# Nanobody substitutions against ribosomal RNA large subunit methyltransferase H

The nanobody covers a surface of ribosomal RNA large subunit methyltransferase H, from the Patescibacteria group, where helix, strand and loop meet. Aromatic and aliphatic side chains lie there among charged ones. Every structure and outcome described here is computed, and none is measured.

Target sequence: MLDVTILAVGKIKEKYFAEAISEYAKRLKPYASLKFVELGSIAFKEFSREKAKNDEGKKITSYLDRNGDKYAIILDERGINFSSQKFSKYLQELNKPIVFVVGGAVGLSKEVLERADYIMTLSSFTLPHELARLVLVEQIYRAVAIASNKTYHY

Starting nanobody: EVQLVESGGGLVQPGGSLRLSCAASGFKISLHGMSWVRQAPGKGLEWIGRIEPNEDTYYNPSLKSLVTISRDNSKNTLYLQMNSLRAEDTATYYCARVRPAYGDDYSSLDAIEYWGQGTTVTVSS

Computed backbone of the complex, before any changes:
């Protein structure tokens, strides 16, 4: 059984994103233990953006340090892209608890990126962080469907 | 403990081919970026190429037509296939585990976390 935590900065505000995420989380229940951990975002003005990034980064690295048994995959636009087939294979190889990290509006600090066990991207397009969370949950479901030989991925 | 042990080096004639192996222990090579690097006698380090967990490969443009990087996850082993070898390919060849790549920084030697012991290839008639 896959053990996944999604660590994200900020709450899902749009109901349609929350509902879509909930549907895929429901479909995942037979295959995975899925937990969502939401860290508070830091309000900022433009000139305090770097401070907000660093403060959010400390919250993230503090979580990762307390959960050192988990394999930390950081989502960043500059990370390595997987096909759905290769992502499924990668998750099957891990065989340990996983935490995916999704940053907030200010992005991820260098400290968070350096703490990563791996850095991946969902798309070469820039995605809003709420949409990125939805896409991540859908791709995790797709990966388990592939591993289970379900017809979802065709 | 992370260990990387290269093998398969030796003497080969010009125009020949050689396959180097890198046996890894202490981690799964399928979960990390892995690189090959070489050092010719009296020269600096030259990056050869890199393979990522998604199986994408990146090569030094000057070597791209001569080398192929692959891996066998069931044997936890990284490979470097070299073809059409020349005298200038004489070097010590190292495999390495590298930190996660991001952006276009896949050729950086600064990203190397662990080095292998090296295996020597001599191309001579």
């Amino acid at each position: 059984m896959l053990d996944v935590t999604i660590l994200a900065v900020g709450k899902i505000k749009e109901k349609y994103f929350a509902e879509a995420i909930s549907e895929y989380a429901k479909r995942l229940k037979p295959y995975a233990s899925l937990k969502f951990v939401e860290l508070g975002s830091i309000a900022f003005k433009e000139f305090s953006r770097e401070k907000a990034k660093n403060d959010e980064g400390k919250k993230i690295t503090s979580y990762l340090d307390r959960n050192g048994d988990k394999y930390a995959i950081i989502l960043d636009e500059r990370g390595i892209n997987f096909s759905s087939q290769k992502f499924s294979k990668y998750l099957q190889e891990l065989n340990k608890p996983i935490v995916f990290v999704v940053g907030g509006a200010v992005g991820l600090s260098k400290e968070v990126l350096e703490r990563a066990d791996y850095i991946m991207t969902l798309s070469s397009f820039t995605l809003p962080h709420e949409l990125a969370r939805l896409v991540l949950v859908e791709q995790i479901y797709r990966a388990v469907a592939i591993a289970s030989n379900k017809t979802y991925h065709y | 403990e992370v260990q990387l042990v290269e093998s398969g080096g030796g003497l080969v004639q010009p125009g020949g081919s050689l396959r180097l192996s890198c046996a890894a222990s202490g981690f799964k090579i399928s979960l990390h970026g892995m690189s090959w690097v070489r050092q010719a006698p009296g020269k600096g380090l030259e990056w050869i190429g890199r393979i990522e967990p998604n199986e994408d490969t990146y090569y030094n443009p000057s070597l791209k037509s001569l080398v192929t990087i692959s891996r066998d996850n069931s044997k936890n082993t990284l490979y470097l296939q070299m073809n059409s070898l020349r005298a200038e390919d004489t070097a010590t060849y190292y495999c390495a585990r590298v930190r996660p790549a991001y952006g276009d920084d896949y050729s950086s030697l600064d990203a190397i976390e662990y080095w292998g012991q090296g295996t020597t290839v001599t191309v001579s008639s």

Numbering is sequential along each chain and follows no antibody scheme. At the start, the binder's CDR1 lies against the target helix bearing Tyr90, Glu93 and Leu94. CDR2 covers target Ile80, Phe82, Tyr90 and Tyr118, while CDR3 reaches target Arg78, Tyr118 and Ile119. This design is the first running best.

## Round 1: Gly103Phe

Gly103Phe in CDR3 leaves predicted affinity about the same. Glycine makes a backbone-to-backbone hydrogen bond with target Arg78, whereas phenylalanine rests against that residue instead. The new packing may simply offset the lost bond, and the starting design stays.

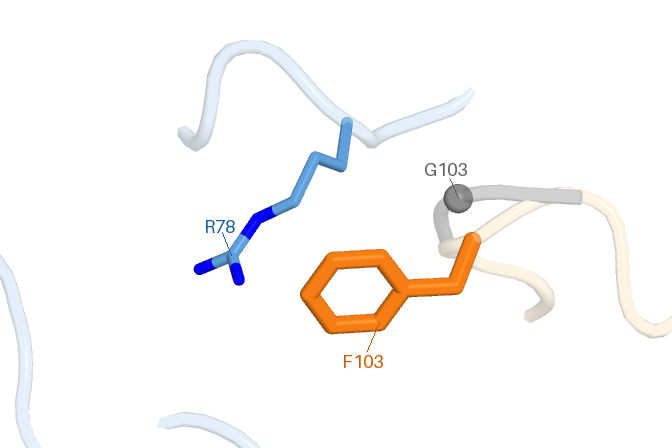
Gly103Phe beside target Arg78, with the old side chain in gray, the new one in orange and the target in blue. In every panel, a dashed line is a polar contact in that particular model; the text counts only contacts that most of the models share.

## Round 2: Ser30His and Glu52Tyr

Ser30His in CDR1 with Glu52Tyr in CDR2 underperforms in silico. In the running best, Ser30 hydrogen-bonds to target Glu93, and Glu52 lies against target Ile80 while hydrogen-bonding to target Tyr118. The variant cannot be placed reliably on the target, so its contacts are unknown. Neither substitution can be blamed alone, and both are dropped.

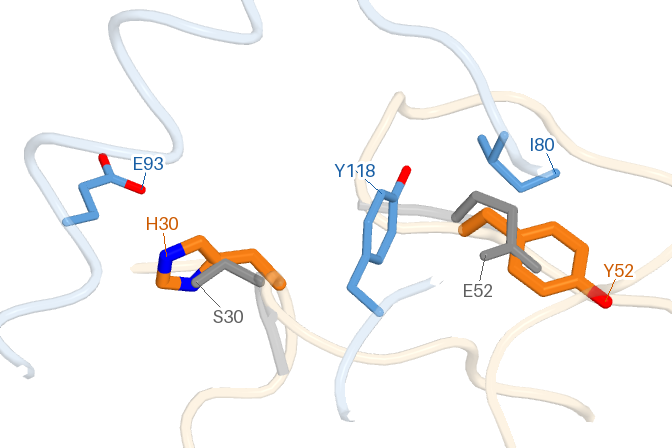
Ser30His and Glu52Tyr with target Ile80, Glu93 and Tyr118.

## Round 3: Pro53Ala and Ala101Leu

Pro53Ala in CDR2 and Ala101Leu in CDR3 are together predicted to strengthen binding, giving a new running best. Ala53 keeps proline's contacts with target Tyr90 and Tyr118, though here it misses Phe82. Ala101 only grazes the target, but the longer leucine settles against target Ile80.

Binder Leu31 also moves its backbone hydrogen bond from target Tyr71 to Tyr90, and binder Pro100 gains contact with target Asp117. Better cover of the nonpolar Ile80 is a plausible benefit, although the two substitutions are not separated.

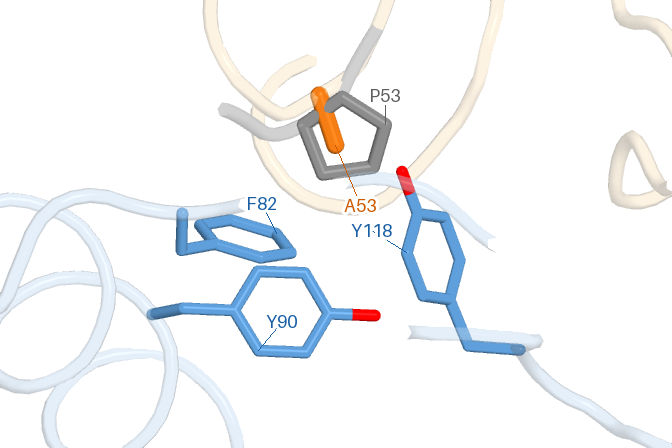
Pro53Ala with target Phe82, Tyr90 and Tyr118.

## Round 4: Lys28Arg and Leu31Arg

With Lys28Arg and Leu31Arg in CDR1, predicted affinity is lower, and the pair is set aside. Lys28 donates a hydrogen bond to the backbone of target Glu93, and Leu31 nestles against target Tyr90, Glu93 and Leu94. No dependable pose emerges for the variant. A charged group may be ill suited to leucine's largely nonpolar seat, but either arginine could be responsible.

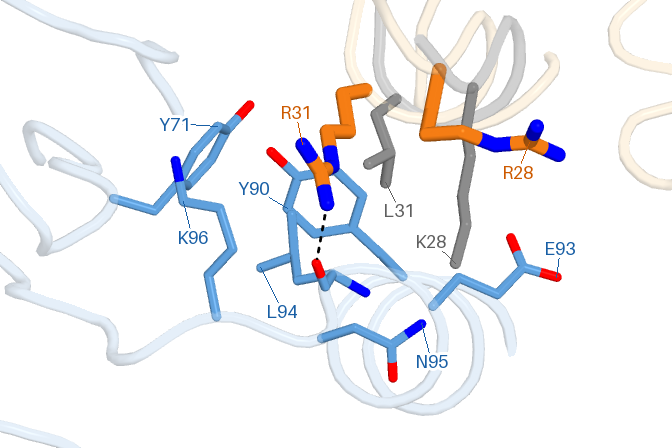
Leu31Arg and Lys28Arg with target Tyr71, Tyr90, Glu93, Leu94, Asn95 and Lys96.

## Round 5: Asn54Lys

The predicted effect of Asn54Lys in CDR2 is strongly negative. Asparagine fits against target Ile80 and Phe82, hydrogen-bonds to the backbone of target Asn81, and bonds through its own backbone to target Lys86. The lysine variant has no trustworthy placement and is discarded. Its long, charged side chain probably cannot reproduce the fit of a short amide.

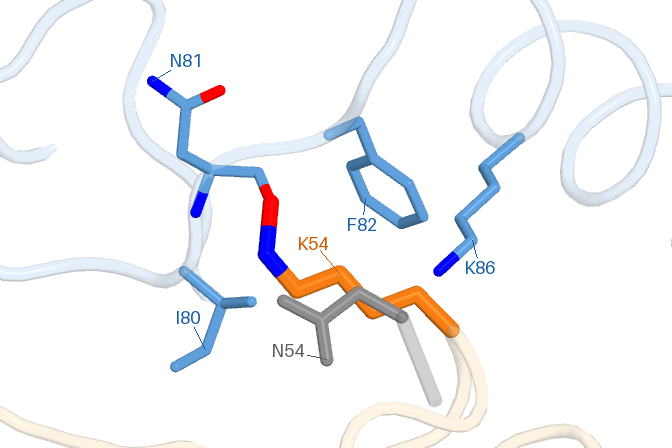
Asn54Lys with target Ile80, Asn81, Phe82 and Lys86.

## Round 6: Asn54Leu

Asn54Leu is far inferior by the score, so Asn54 stays. Again the modelled complex is too uncertain to read. Leucine is close to asparagine in size and might suit target Ile80 and Phe82, but its side chain cannot hydrogen-bond to the target's Asn81 backbone. Taken with lysine, this suggests that the position needs both compact shape and a well-placed polar group.

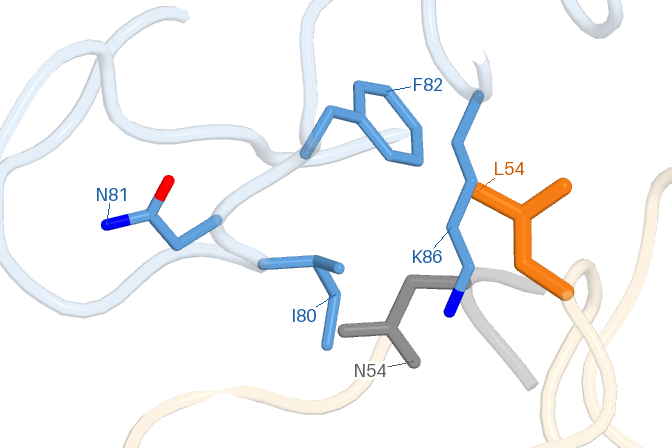
Asn54Leu with target Ile80, Asn81, Phe82 and Lys86.

## Round 7: Lys28Tyr

Lys28Tyr in CDR1 is predicted to weaken binding greatly and is not kept. Lysine reaches the backbone of target Glu93, while the tyrosine variant yields no credible binding geometry. A flexible, positively charged side chain may suit this acidic spot near the helix end better than a rigid, neutral ring.

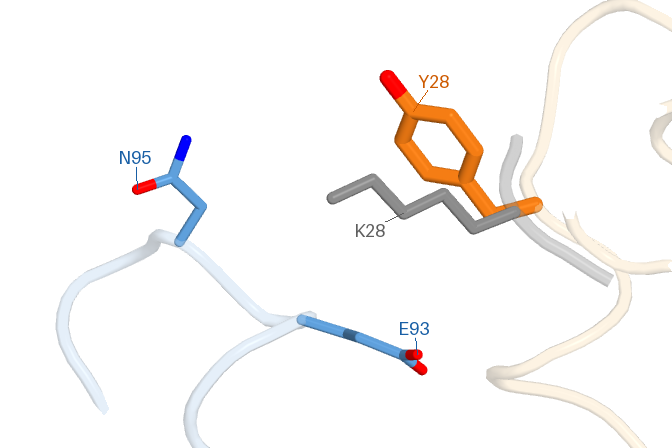
Lys28Tyr with target Glu93 and Asn95.

## Round 8: His32Lys

His32Lys in CDR1 outperforms the running best in silico and replaces it. Histidine has no lasting contact with the target, whereas lysine hydrogen-bonds to the backbone of target Asp117. Its longer reach and charge likely suit this acidic residue.

Hydrogen bonds also appear between the binder's Ala53 backbone and target Tyr118, and between binder Tyr102 and target Asp76. Binder Pro100 gives up its contact with target Asp117.

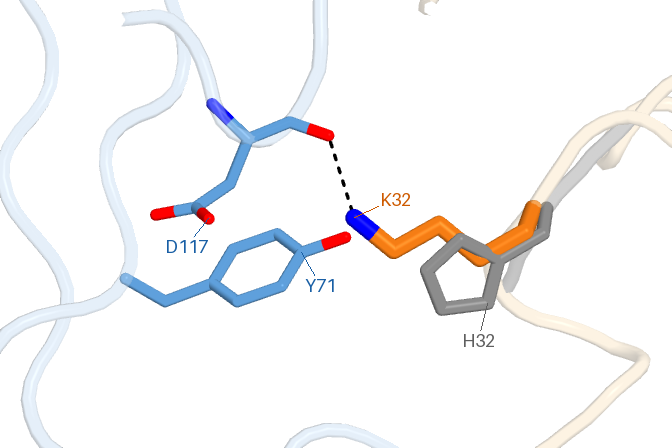
His32Lys with target Tyr71 and Asp117.

## Round 9: Glu52Val

Glu52Val in CDR2 has a negative predicted effect, and glutamate is retained. Valine still touches target Ile80 but cannot make the hydrogen bond to target Tyr118. The Ala53 and Tyr102 hydrogen bonds gained in round 8 vanish too, as does the contact of binder Leu101 with target Ile80. Glutamate may therefore help seat the neighboring loops.

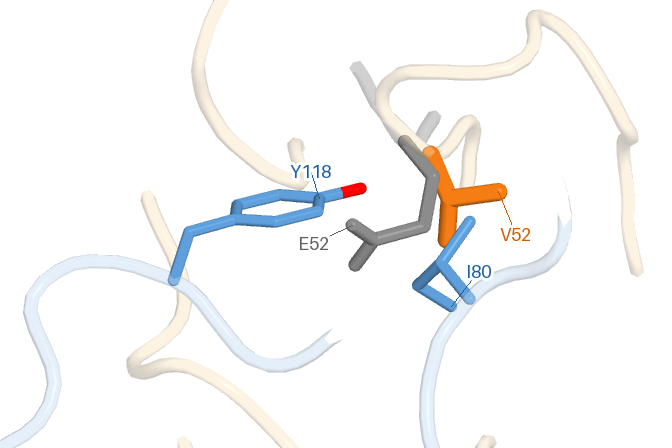
Glu52Val with target Ile80 and Tyr118.

## Round 10: Ser30His and Lys32Met

Predicted affinity is much lower with Ser30His and Lys32Met in CDR1, and neither carries forward. His30 keeps serine's hydrogen bond to target Glu93 and adds packing there. Met32 loses lysine's bond to target Asp117, only brushing that residue and target Tyr71. The same Ala53, Leu101 and Tyr102 contacts disappear as in round 9. The contacts point toward the missing amine, but histidine may contribute.

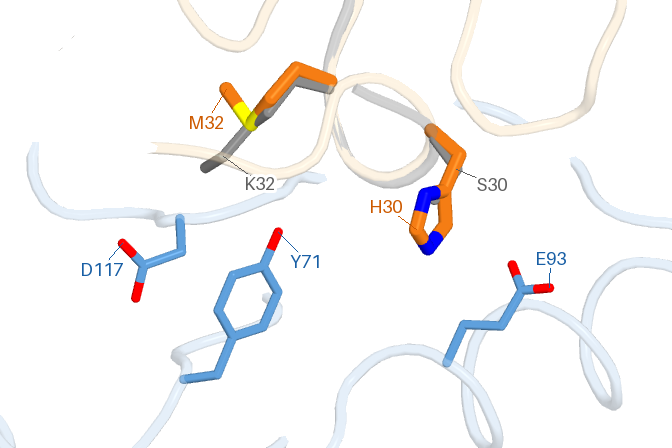
Ser30His and Lys32Met with target Tyr71, Glu93 and Asp117.

## Round 11: Lys28Ser, Ala53Leu, Asn54Gln and Leu101Phe

Lys28Ser, Ala53Leu, Asn54Gln and Leu101Phe, spanning all three CDRs, underperform by a wide margin in silico and are dropped. In the running best, Ala53 now sits against target Phe82, Tyr90 and Tyr118, and Leu101 covers target Ile80. The variant's pose is unresolved. Disturbing the hydrogen bonds from binder Lys28 and Asn54 to the target backbone would fit earlier rounds, but crowding by Leu53 or Phe101 is also possible.

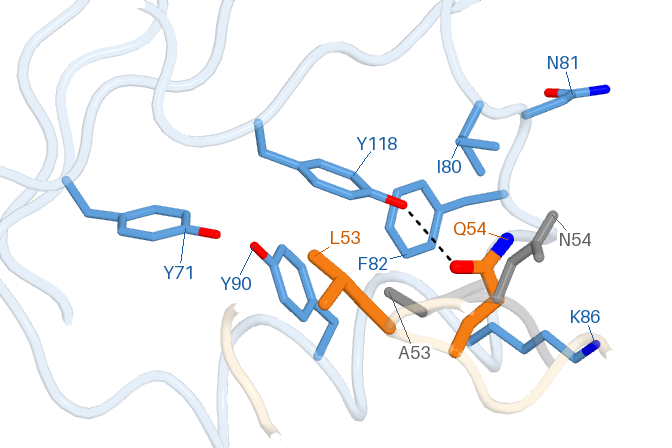
Asn54Gln and Ala53Leu with target Tyr71, Ile80, Asn81, Phe82, Lys86, Tyr90 and Tyr118.

## Round 12: Lys32His, Ala53Pro, Leu101Tyr and Tyr102Arg

The reversions Lys32His and Ala53Pro, with Leu101Tyr and Tyr102Arg in CDR3, are about level by the score, so the running best stands. His32 loses the bond to target Asp117, and Pro53 keeps the aromatic contacts without the backbone bond to target Tyr118. Tyr101 still covers target Ile80. Arg102 retains target Ile119 but leaves target Asp76, Arg78 and Leu113.

Binder Leu31 and Asn54 lose their backbone hydrogen bonds, while binder Ser30, Glu55 and Tyr106 gain packing against target Glu93, Lys86 and Ile80, respectively. These gains may compensate, but the contacts do not clearly explain the tie.

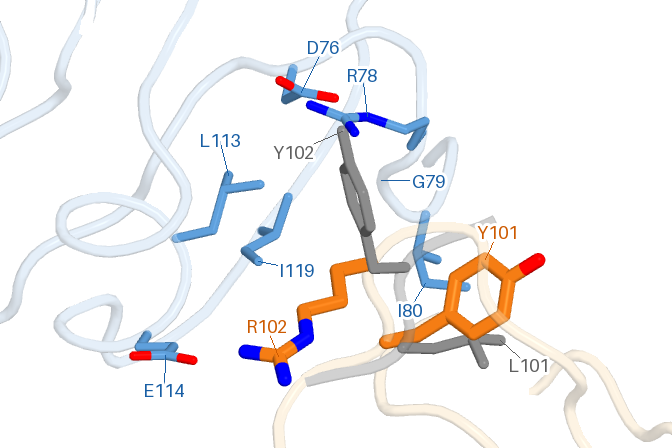
Tyr102Arg and Leu101Tyr with target residues including Asp76, Arg78, Ile80, Leu113 and Ile119.

## Round 13: Ser30Met

Predicted affinity is higher with Ser30Met in CDR1, which joins the running best. Serine's hydrogen bond to target Glu93 gives way to methionine lying along target Lys89 and Glu93, and binder Lys28 gains a salt bridge with that glutamate. Charged residues have nonpolar stems, and flexible methionine seems well suited to covering them.

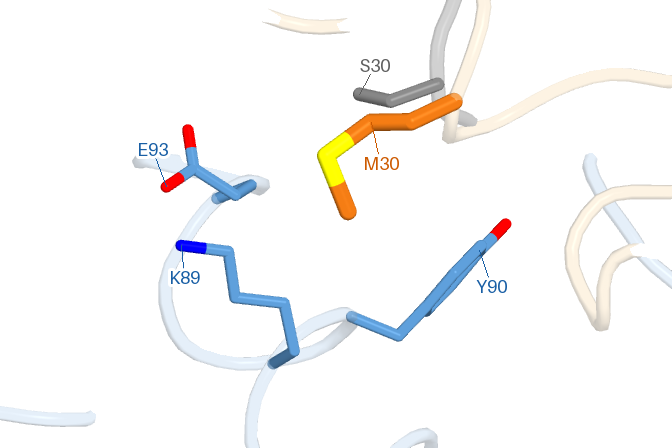
Ser30Met with target Lys89, Tyr90 and Glu93.

## Round 14: Lys32Ile

Lys32Ile in CDR1 is inferior by the score, and lysine stays. Isoleucine forfeits the hydrogen bond to target Asp117 and merely skims target Tyr118. Binder Ala53 loses its backbone bond to that tyrosine, and binder Tyr102 parts from target Asp76. As with methionine, a nonpolar side chain appears unable to stand in for the amine.

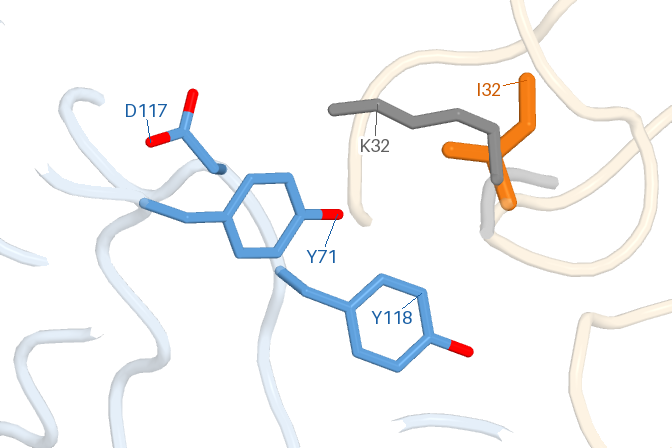
Lys32Ile with target Tyr71, Asp117 and Tyr118.

## Round 15: Gly33Ser, Leu109Ile, Ile112Val and Glu113Gln

Gly33Ser in CDR1, with Leu109Ile, Ile112Val and Glu113Gln in CDR3, has a positive predicted effect, and all four carry forward. Ser33, like glycine, has only glancing contact with target Tyr118. The three CDR3 positions make no persistent target contact before or after, and binder Tyr102 loses its hydrogen bond to target Asp76. The contacts do not explain the gain, which might reflect loop shape or charge.

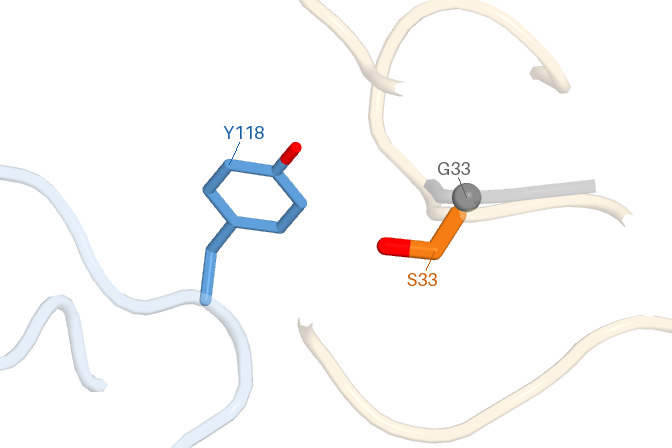
Gly33Ser with target Tyr118.

## Round 16: Tyr102Ala

The predicted effect of Tyr102Ala in CDR3 is roughly neutral, leaving the running best unchanged. Alanine touches target Asp76, Arg78, Leu113 and Ile119, as tyrosine does. Binder Pro100 gains contact with target Ala116, while binder Leu101 leaves target Ile80 and binder Gly103 loses its bond to target Arg78. The loop seems able to adjust without the ring.

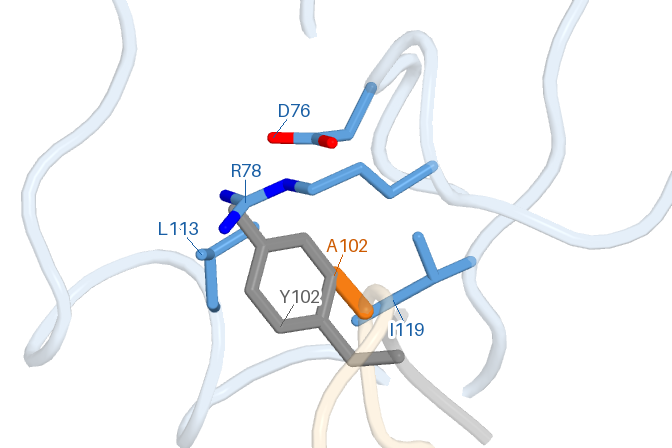
Tyr102Ala with target Asp76, Arg78, Leu113 and Ile119.

## The resulting design

The overall best comes from round 15, and its predicted affinity is far higher than that of the start. It carries Ser30Met, His32Lys, Gly33Ser, Pro53Ala, Ala101Leu, Leu109Ile, Ile112Val and Glu113Gln.

Final nanobody: EVQLVESGGGLVQPGGSLRLSCAASGFKIMLKSMSWVRQAPGKGLEWIGRIEANEDTYYNPSLKSLVTISRDNSKNTLYLQMNSLRAEDTATYYCARVRPLYGDDYSSIDAVQYWGQGTTVTVSS

Its interface is modelled with confidence. Binder Lys32 now forms a salt bridge with target Asp117, and binder Glu55 pairs with target Lys86 in place of its starting partner, Lys89. The backbone of binder Leu31 hydrogen-bonds to target Tyr71 and Tyr90.

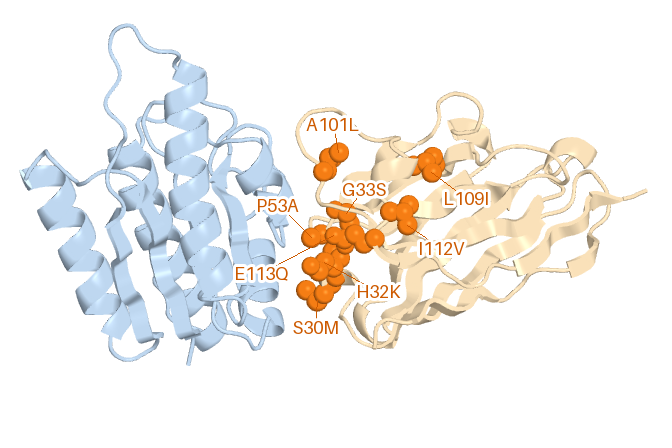
The whole final complex, with the target in pale blue, the binder in pale orange and side chains that differ from the start as orange spheres.

## What this target wants from a binder

In CDR1, the predictions favor lysines at 28 and 32, facing target Glu93 and Asp117, with nonpolar Met30 and Leu31 along the helix. In CDR2, they favor Asn54 for its bond to the target's Asn81 backbone and Glu52 for its bond to target Tyr118. A compact alanine or proline at 53 fits the target's aromatic cluster.

CDR3 appears more tolerant. Leucine at 101 covers target Ile80, though its benefit is seen only alongside Ala53, and the changes tried at 102 and 103 make little predicted difference.

The predictions argue against lysine or leucine at 54, tyrosine at 28, valine at 52 and nonpolar residues at 32. Arginines at 28 and 31 are disfavored as a pair. Added nonpolar surface is favored where it lies along target side chains, as at 30, provided the polar anchors at 28, 32, 52 and 54 remain.